# Reshaping a nanobody against acylphosphatase

The target, an acylphosphatase from Bacillota: MERNHLIVHGRVQGVGFRASAKQIADELDITGWAKNKSDGTVEIDAEGEGRQLKQFIDKINEGPTPFAKVQALDITEKEVTNSYDSFRTI

The starting nanobody (VHH): EVQLVESGGGLVQPGGSLTLSCAASGFPFSRLVMAWYRQAPGKKRELVAGVSTRGRTYYMDSVKGRFTISRDNAKNSVYLQMNSLRAEDTAVYYCAADDDSEDDGIYWGQGTLVTVSS

This is the structural model for those sequences.
């Protein structure tokens, strides 16, 4: 189990980003959440197995919907201290 | 500038089908990423389905298996085939387009109303 905190920069709000992130997370057994921030970024807290978590991050970085354009991705490794039971959009 | 004209909306019974069409002009269509959004009364506009210039598709979870997006570059058009319609699909449906080569905003059509009601 690993946990990464992401700040996603670019055209990432209003383009279905959080909903697509949830779809990808559910496919890869990733738990956590995705949130639109007031500065125009999407904040993601993601917990899962290391290989699946890397795949999740790769798909996020590629732009998970047709209109999403990811310009930068800030990743911070965090200790697993929570047990999320799902991935939620908030 | 890109211009988008939707058609095909209407009143349909639950379980029924509709095909929405969107004709695009004012930009080379093969270079447009196309999508359908919808907005129900009192709710925010949401992405329903999208198709890239290469034909890659996206669907929201609630419409997977029921809706199909397609594009016809010869007709400068994108379509949304909607099957097994439900009352919760009632909304104004908007065609949307983006020039994949730029970071500018999204172009919108005026919308077409779909009402699912017995």
């Amino acid at each position: 189990m690993e946990r990464n905190h992401l700040i996603v920069h670019g055209r990432v709000q209003g383009v279905g980003f959080r909903a697509s992130a949830k779809q990808i997370a559910d496919e890869l057994d990733i738990t956590g959440w995705a949130k639109n921030k007031s500065d125009g970024t999407v904040e993601i807290d993601a917990e899962g197995e290391g290989r699946q978590l890397k795949q999740f991050i790769d798909k996020i970085n590629e732009g998970p919907t047709p209109f999403a354009k990811v310009q930068a991705l800030d990743i911070t490794e965090k200790e697993v201290t929570n047990s999320y039971d799902s991935f939620r959009t908030i | 500038e890109v211009q988008l004209v939707e058609s095909g909306g209407g009143l349909v019974q639950p379980g029924g089908s509709l095909t929405l069409s969107c004709a695009a002009s004012g930009f080379p269509f093969s270079r447009l990423v196309m999508a359908w959004y919808r907005q129900a009364p009192g709710k925010k506009r949401e992405l329903v389905a999208g198709v890239s210039t290469r034909g890659r598709t996206y669907y929201m979870d609630s419409v997977k298996g029921r809706f199909t997006i397609s594009r016809d570059n010869a007709k400068n058009s994108v379509y949304l085939q909607m099957n097994s319609l439900r009352a919760e699909d009632t909304a104004v449906y908007y065609c949307a387009a983006d020039d994949d080569s730029e970071d500018d905003g999204i172009y919108w059509g005026q919308g077409t109303l779909v009402t699912v009601s017995s």

The site centers on a target loop containing Thr65, Pro66 and Phe67, which the nanobody meets with its framework and its three variable loops, CDR1 to CDR3. CDR3 also reaches the target's positively charged strand residues Arg11 and Lys69, while CDR2 rests against a target helix carrying Ser20 and Gln23. Residues are numbered sequentially along each chain, not by an antibody scheme.

All structures and binding effects here are computed, and nothing has been measured. Each variant is compared with the working design, the best one so far.

## The CDR3 loop and the Phe67 pocket

What does Asp103Met + Asp104Tyr + Gly105Asn do in CDR3?

The calculation favors it, and it becomes the working design. Asp103 only grazes target Arg11, Lys69 and Gln71, whereas Met103 packs against all three and makes a backbone hydrogen bond to Arg11. Position 104 trades its own backbone bond to that arginine for packing, and 105 stays peripheral. Binder Asp100 also gains a salt bridge to target Lys69. The long carbon stems of arginine and lysine may suit nonpolar partners, though no single mutation is isolated.

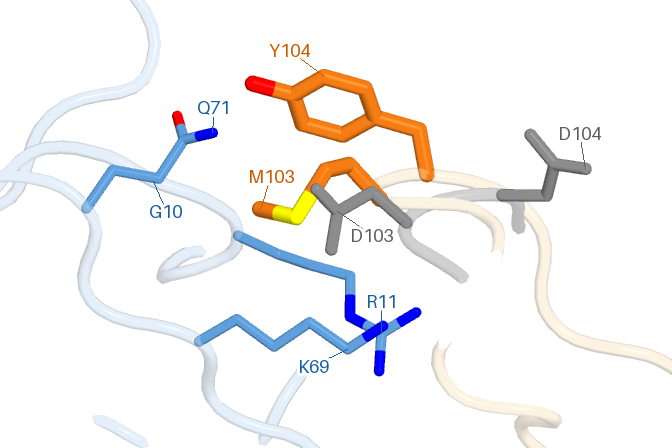
Asp103Met and Asp104Tyr, old side chains gray and new ones orange, with target Arg11, Lys69 and Gln71 in blue. Here and below, any dashes link polar atoms that lie close in one sampled model; a bond that most other predictions lack is treated as absent in the text.

How does Tyr59His + Ile106Tyr fare?

It is strongly disfavored, and no reliable complex is predicted. In the working design, Tyr59 bonds to target Gln23 through its backbone, and Ile106 packs against target Arg11 and Phe67. A tyrosine ring may be too bulky at 106, but either mutation could be responsible.

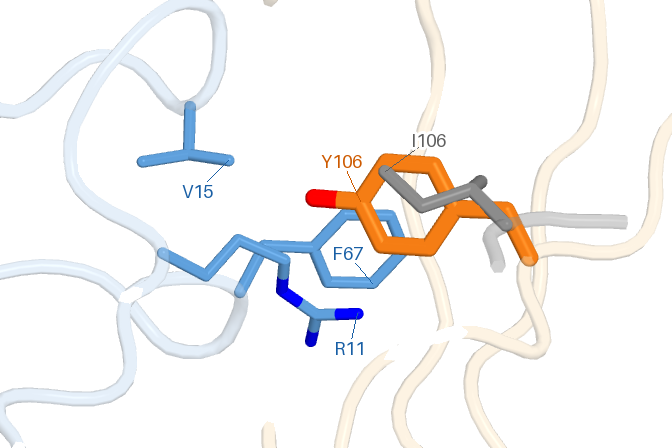
Ile106Tyr beside target Arg11, Val15 and Phe67.

What happens with Arg56Met + Asp98Gln + Met103Tyr?

The calculation heavily disfavors this variant and cannot place it with confidence. Beforehand, Arg56 in CDR2 hydrogen-bonds to the backbone of target Gly63, Asp98 forms salt bridges with target Arg11 and Lys69, and Met103 lies against those same basic residues. Removing the charge at 98 is one plausible cause among several.

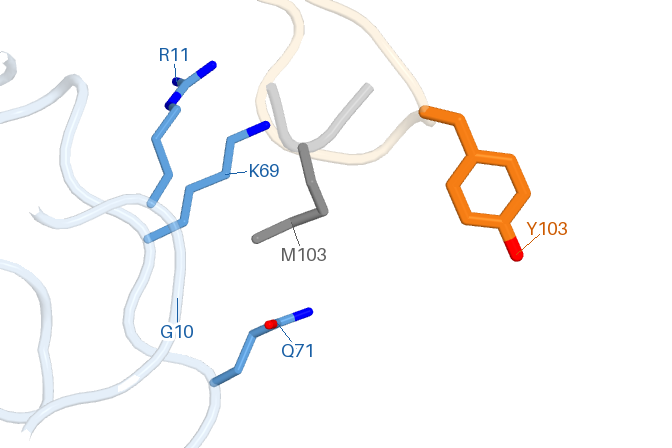
Met103Tyr, laid onto the earlier design's pose, with target Arg11, Lys69 and Gln71.

What comes of Val33Tyr + Asn105Tyr?

This pair is strongly disfavored, leaving the binding arrangement uncertain. Val33 in CDR1 sits against target Pro66 and Phe67, while Asn105 hardly reaches target Arg11. Crowding at the more closely engaged position 33 seems the likelier explanation.

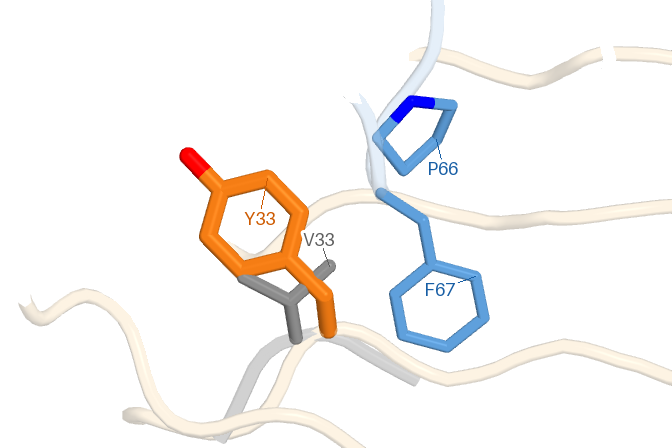
Val33Tyr next to target Pro66 and Phe67.

## CDR2 and CDR3 on either side of the target loop

How does Tyr58Val + Tyr59Phe compare?

It is disfavored by a wide margin, with no dependable model of the complex. Tyr58 spans target Ser20, Thr65 and Pro66, a surface that valine is probably too small to cover. Tyr59 bonds to target Gln23 through its backbone, which phenylalanine could also do, so suspicion falls mainly on position 58.

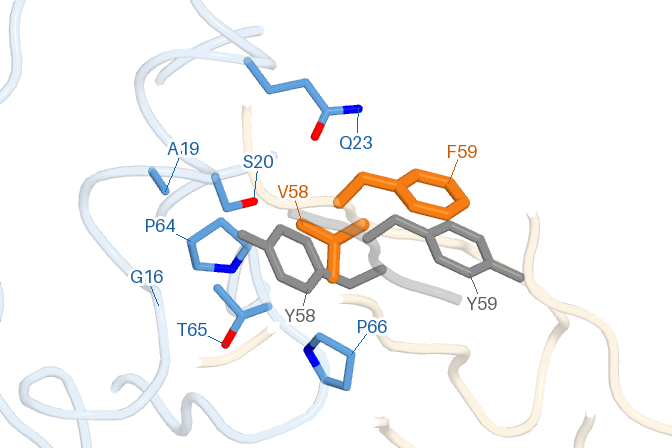
Tyr58Val and Tyr59Phe with target Ser20, Gln23, Thr65 and Pro66.

What is the effect of Ser52Thr + Asp100Ser?

The calculation has no real preference, so the working design stays. Thr52 packs against target Pro66, which serine only brushes. Position 100 exchanges its salt bridge with target Lys69 for a backbone hydrogen bond. The changes may offset each other, or both may matter little.

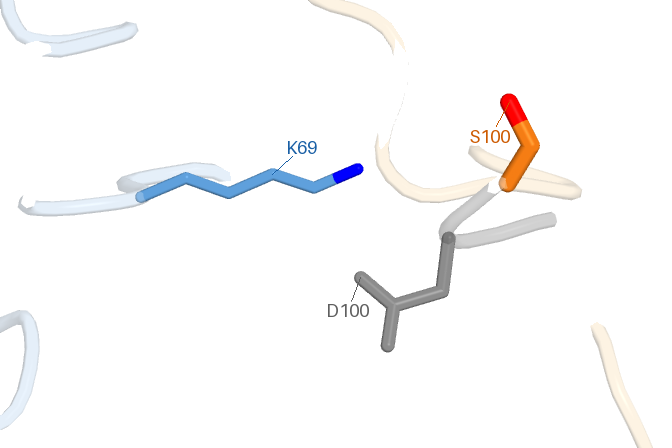
Asp100Ser beside target Lys69.

Where does Val51Leu + Ala97Leu land?

It is strongly disfavored, and its placement on the target is unresolved. Val51 and Ala97 make only glancing contact with target Pro66 and Phe67, respectively, so the contacts do not explain the result. Larger side chains might disturb the nanobody's own packing.

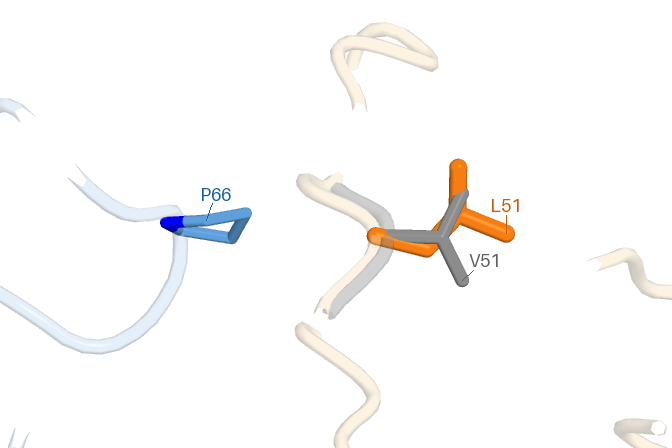
Val51Leu, overlaid on the earlier design's pose, near target Pro66.

What about Ser52Asn + Met103Glu + Tyr104Asp?

The calculation disfavors it. Position 52 remains at the fringe of target Pro66, and Asp104 still packs against target Arg11. Glu103, however, loses methionine's packing and backbone bond, and merely skims target Lys69. Negative charge near this basic patch appears to be no substitute for a close fit.

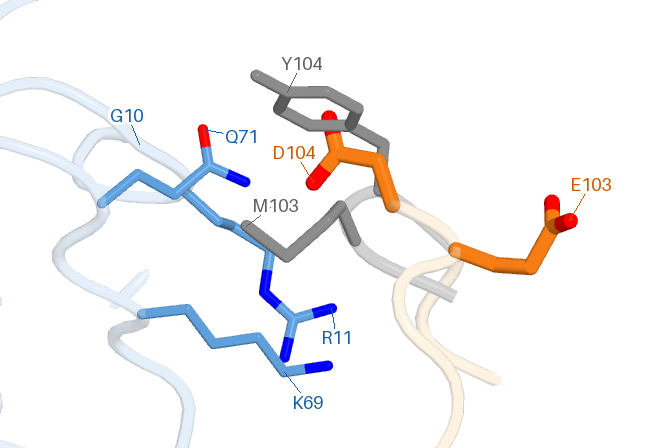
Met103Glu and Tyr104Asp with target Arg11, Lys69 and Gln71.

## Around target Pro66 and Phe67

What does Ala96Thr + Asp98Ser do at the base of CDR3?

This variant is heavily disfavored and yields no trustworthy complex. Both original residues pack against target Phe67, and Asp98 also pairs with target Arg11 and Lys69. Serine cannot form those salt bridges, and threonine may crowd the ring. Either could account for the result.

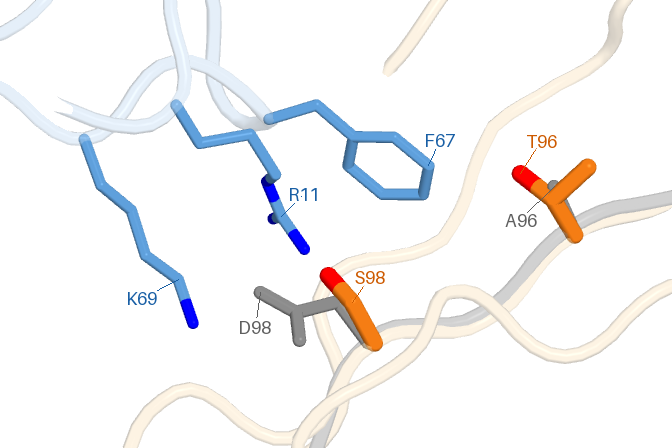
Ala96Thr and Asp98Ser, laid onto the earlier design's pose, with target Arg11, Phe67 and Lys69.

How does Val33Asn + Met103Leu fare?

It is favored by the calculation, and both mutations are carried forward. Asn33 keeps the contact with target Phe67 and replaces packing against Pro66 with a hydrogen bond to its backbone. Leu103 packs against target Lys69 and Gln71 but lets go of Arg11. Elsewhere, binder Asp99 gains a backbone bond to target Lys69, while binder Asp100 loses its salt bridge and Tyr58 its packing with target Pro66. A compact amide may suit the loop's backbone, but the two mutations' contributions cannot be separated.

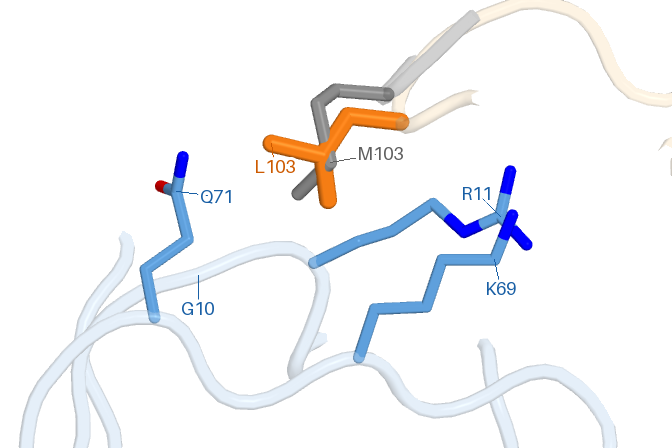
Met103Leu beside target Arg11, Lys69 and Gln71.

What follows from Asp98Tyr + Ile106Tyr?

The calculation strongly disfavors the pair and finds no convincing way to seat it. Asp98 and Ile106 both contact target Arg11 and Phe67. Two large rings probably overfill this space, and the charge behind Asp98's salt bridges is gone as well.

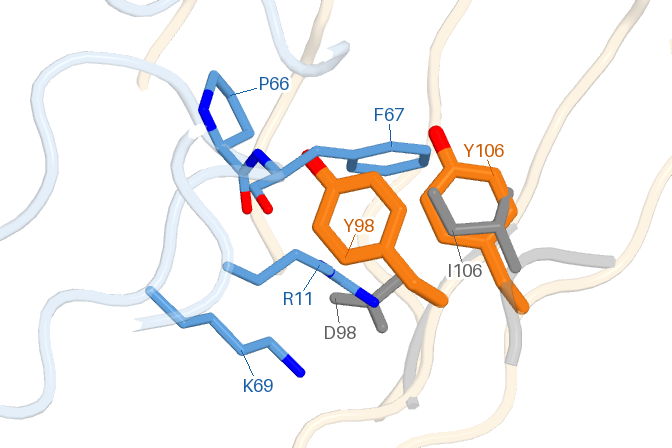
Asp98Tyr and Ile106Tyr, overlaid on the earlier design's pose, with target Arg11, Pro66, Phe67 and Lys69.

What comes of Gly50Ala + Glu102Thr?

This variant is strongly favored and becomes the working design. In CDR2, Ala50 packs against target Pro66, which glycine scarcely reaches. Thr102 keeps the backbone bond to target Lys69. Binder Arg56 also gains packing against target Pro66, and framework Leu47 against target Gly16. The added methyl group plausibly fills a small gap, although threonine may contribute too.

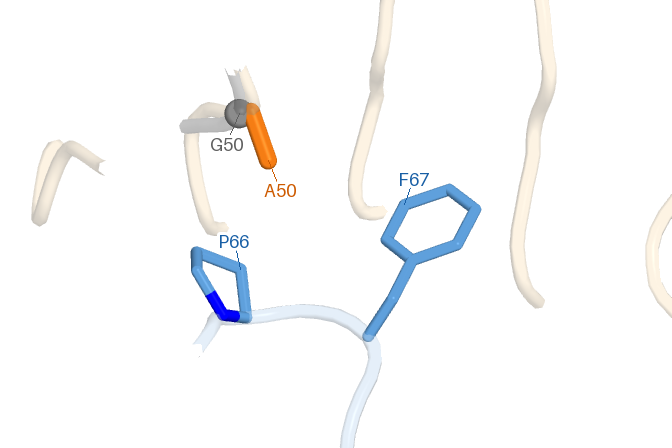
Gly50Ala next to target Pro66 and Phe67.

## From the target loop to Lys69

How does Ser52Asn + Asp100Gly + Leu103Asp compare?

It is disfavored by a large margin. Ser52 by now packs against target Pro66, as does its replacement, and position 100 stays marginal. Leu103, now only lightly touching the target strands, gives way to an aspartate with no steady contact. Binder Arg56 loses its packing with target Pro66, and a backbone bond to target Lys69 shifts from binder Asp99 to Ser101. These modest changes only partly explain so large an effect.

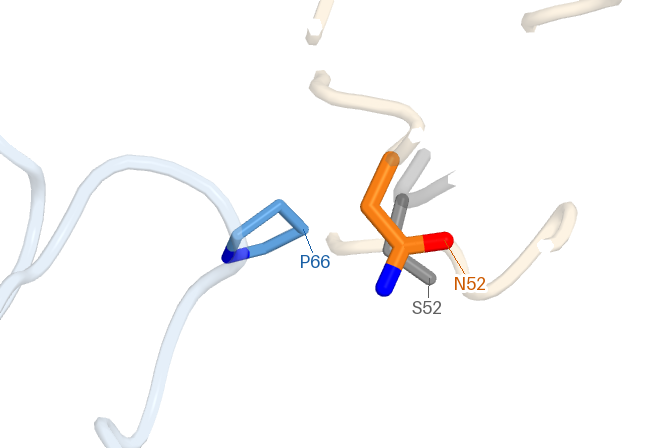
Ser52Asn beside target Pro66.

What happens with Arg56Thr + Asp100Asn?

The calculation disfavors it. Thr56 loses arginine's hydrogen bond to the backbone of target Gly63 and most of its contact with Pro66. Asn100 bonds to target Lys69 as binder Asp99 releases it, and binder Asn105 gains a backbone bond to target Arg11. These gains seem not to make up for arginine's reach.

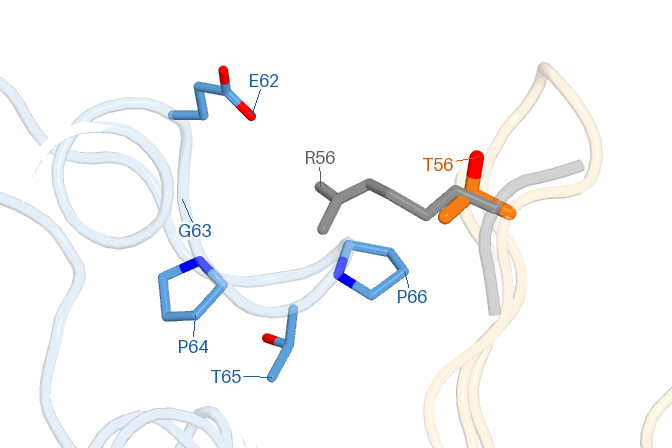
Arg56Thr along the target stretch from Glu62 to Pro66.

What is the effect of Tyr59Phe + Thr102Asn?

It comes out about even, and the working design is kept. The backbone bonds from 59 to target Gln23 and from 102 to target Lys69 both survive. New backbone bonds from binder Asp100 and Leu103 bring no clear predicted benefit. The tolerance of Phe59 here suggests that Tyr58Val is the costly half of the earlier pair, though the surrounding sequence differs.

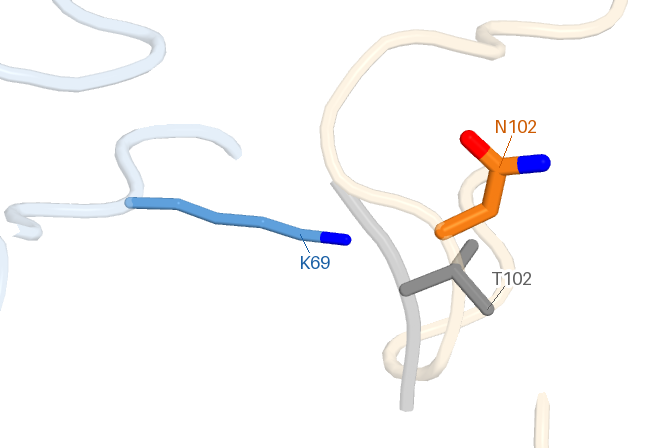
Thr102Asn beside target Lys69.

Where does Asn33His + Arg56Phe + Ala97Gln land?

It is strongly disfavored by the calculation. His33 still packs against target Phe67, and position 97 remains peripheral. Phe56 loses the bond to target Gly63 and only grazes Pro66. Binder Leu47 also comes away from target Gly16 and Thr65, and binder Asp99 loses its bond to target Lys69, suggesting a shift in how the whole nanobody sits.

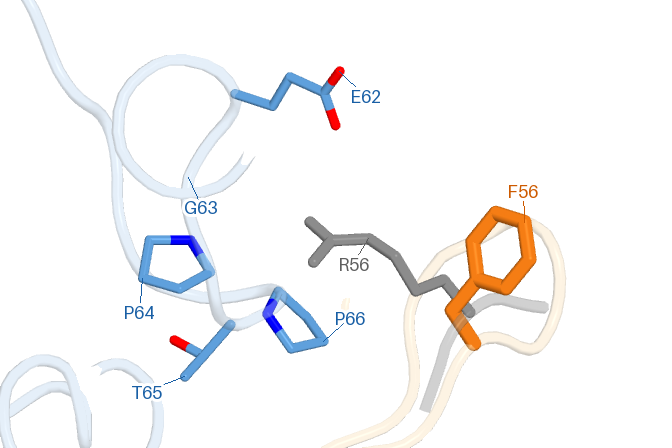
Arg56Phe with target Gly63, Thr65 and Pro66.

What does Asn33Ile + Met34Leu + Thr102Asp do?

The calculation disfavors this variant. Ile33 adds packing against target Pro66, and position 34 stays at the edge of target Phe67. Asp102 loses the backbone bond to target Lys69, as does binder Asp99, and binder Leu47 leaves target Gly16. Since glutamate at 102 can hold that bond, altered loop shape is a likelier cause than charge alone.

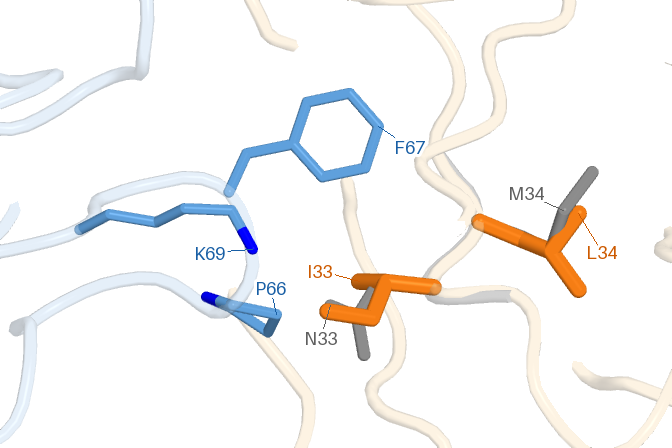
Asn33Ile and Met34Leu with target Pro66, Phe67 and Lys69.

## The whole interface

The best design overall is the one reached with Gly50Ala + Glu102Thr: EVQLVESGGGLVQPGGSLTLSCAASGFPFSRLNMAWYRQAPGKKRELVAAVSTRGRTYYMDSVKGRFTISRDNAKNSVYLQMNSLRAEDTAVYYCAADDDSTLYNIYWGQGTLVTVSS

It differs from the start by Val33Asn + Gly50Ala + Glu102Thr + Asp103Leu + Asp104Tyr + Gly105Asn. The calculation strongly favors it over the start and models its interface with confidence. In that model Asn33 retains its packing against target Phe67, but not its bond to Pro66.

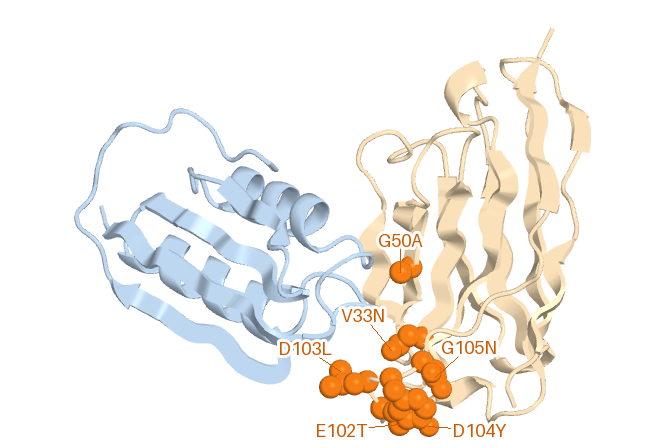
The final complex, with the target pale blue, the binder pale orange and side chains that differ from the start as orange spheres.

What does this target want from a binder?

The predictions favor a close fit around target Phe67, supplied by binder Asn33, Ala35, Tyr37, Ala96, Asp98 and Ile106, with small side chains at 50 and 52 against target Pro66. They favor an acid at 98 to pair with target Arg11 and Lys69, a long hydrogen-bond donor at 56 to reach target Gly63, and a broad ring at 58 over target Ser20 and Thr65. Framework Leu47 adds nonpolar packing, and framework Asp61 bonds to target Gln23. Methionine or leucine appears to suit binder position 103, while 59, 99 and 102 bond through their backbones, with some side-chain freedom at 59 and 102.

Because the mutations come in groups, these preferences are inferences. The predictions argue against enlarging binder positions 33, 96, 97 or 106, replacing Asp98 or Arg56, shrinking Tyr58, or placing an acid at 103 simply because the target nearby is positively charged.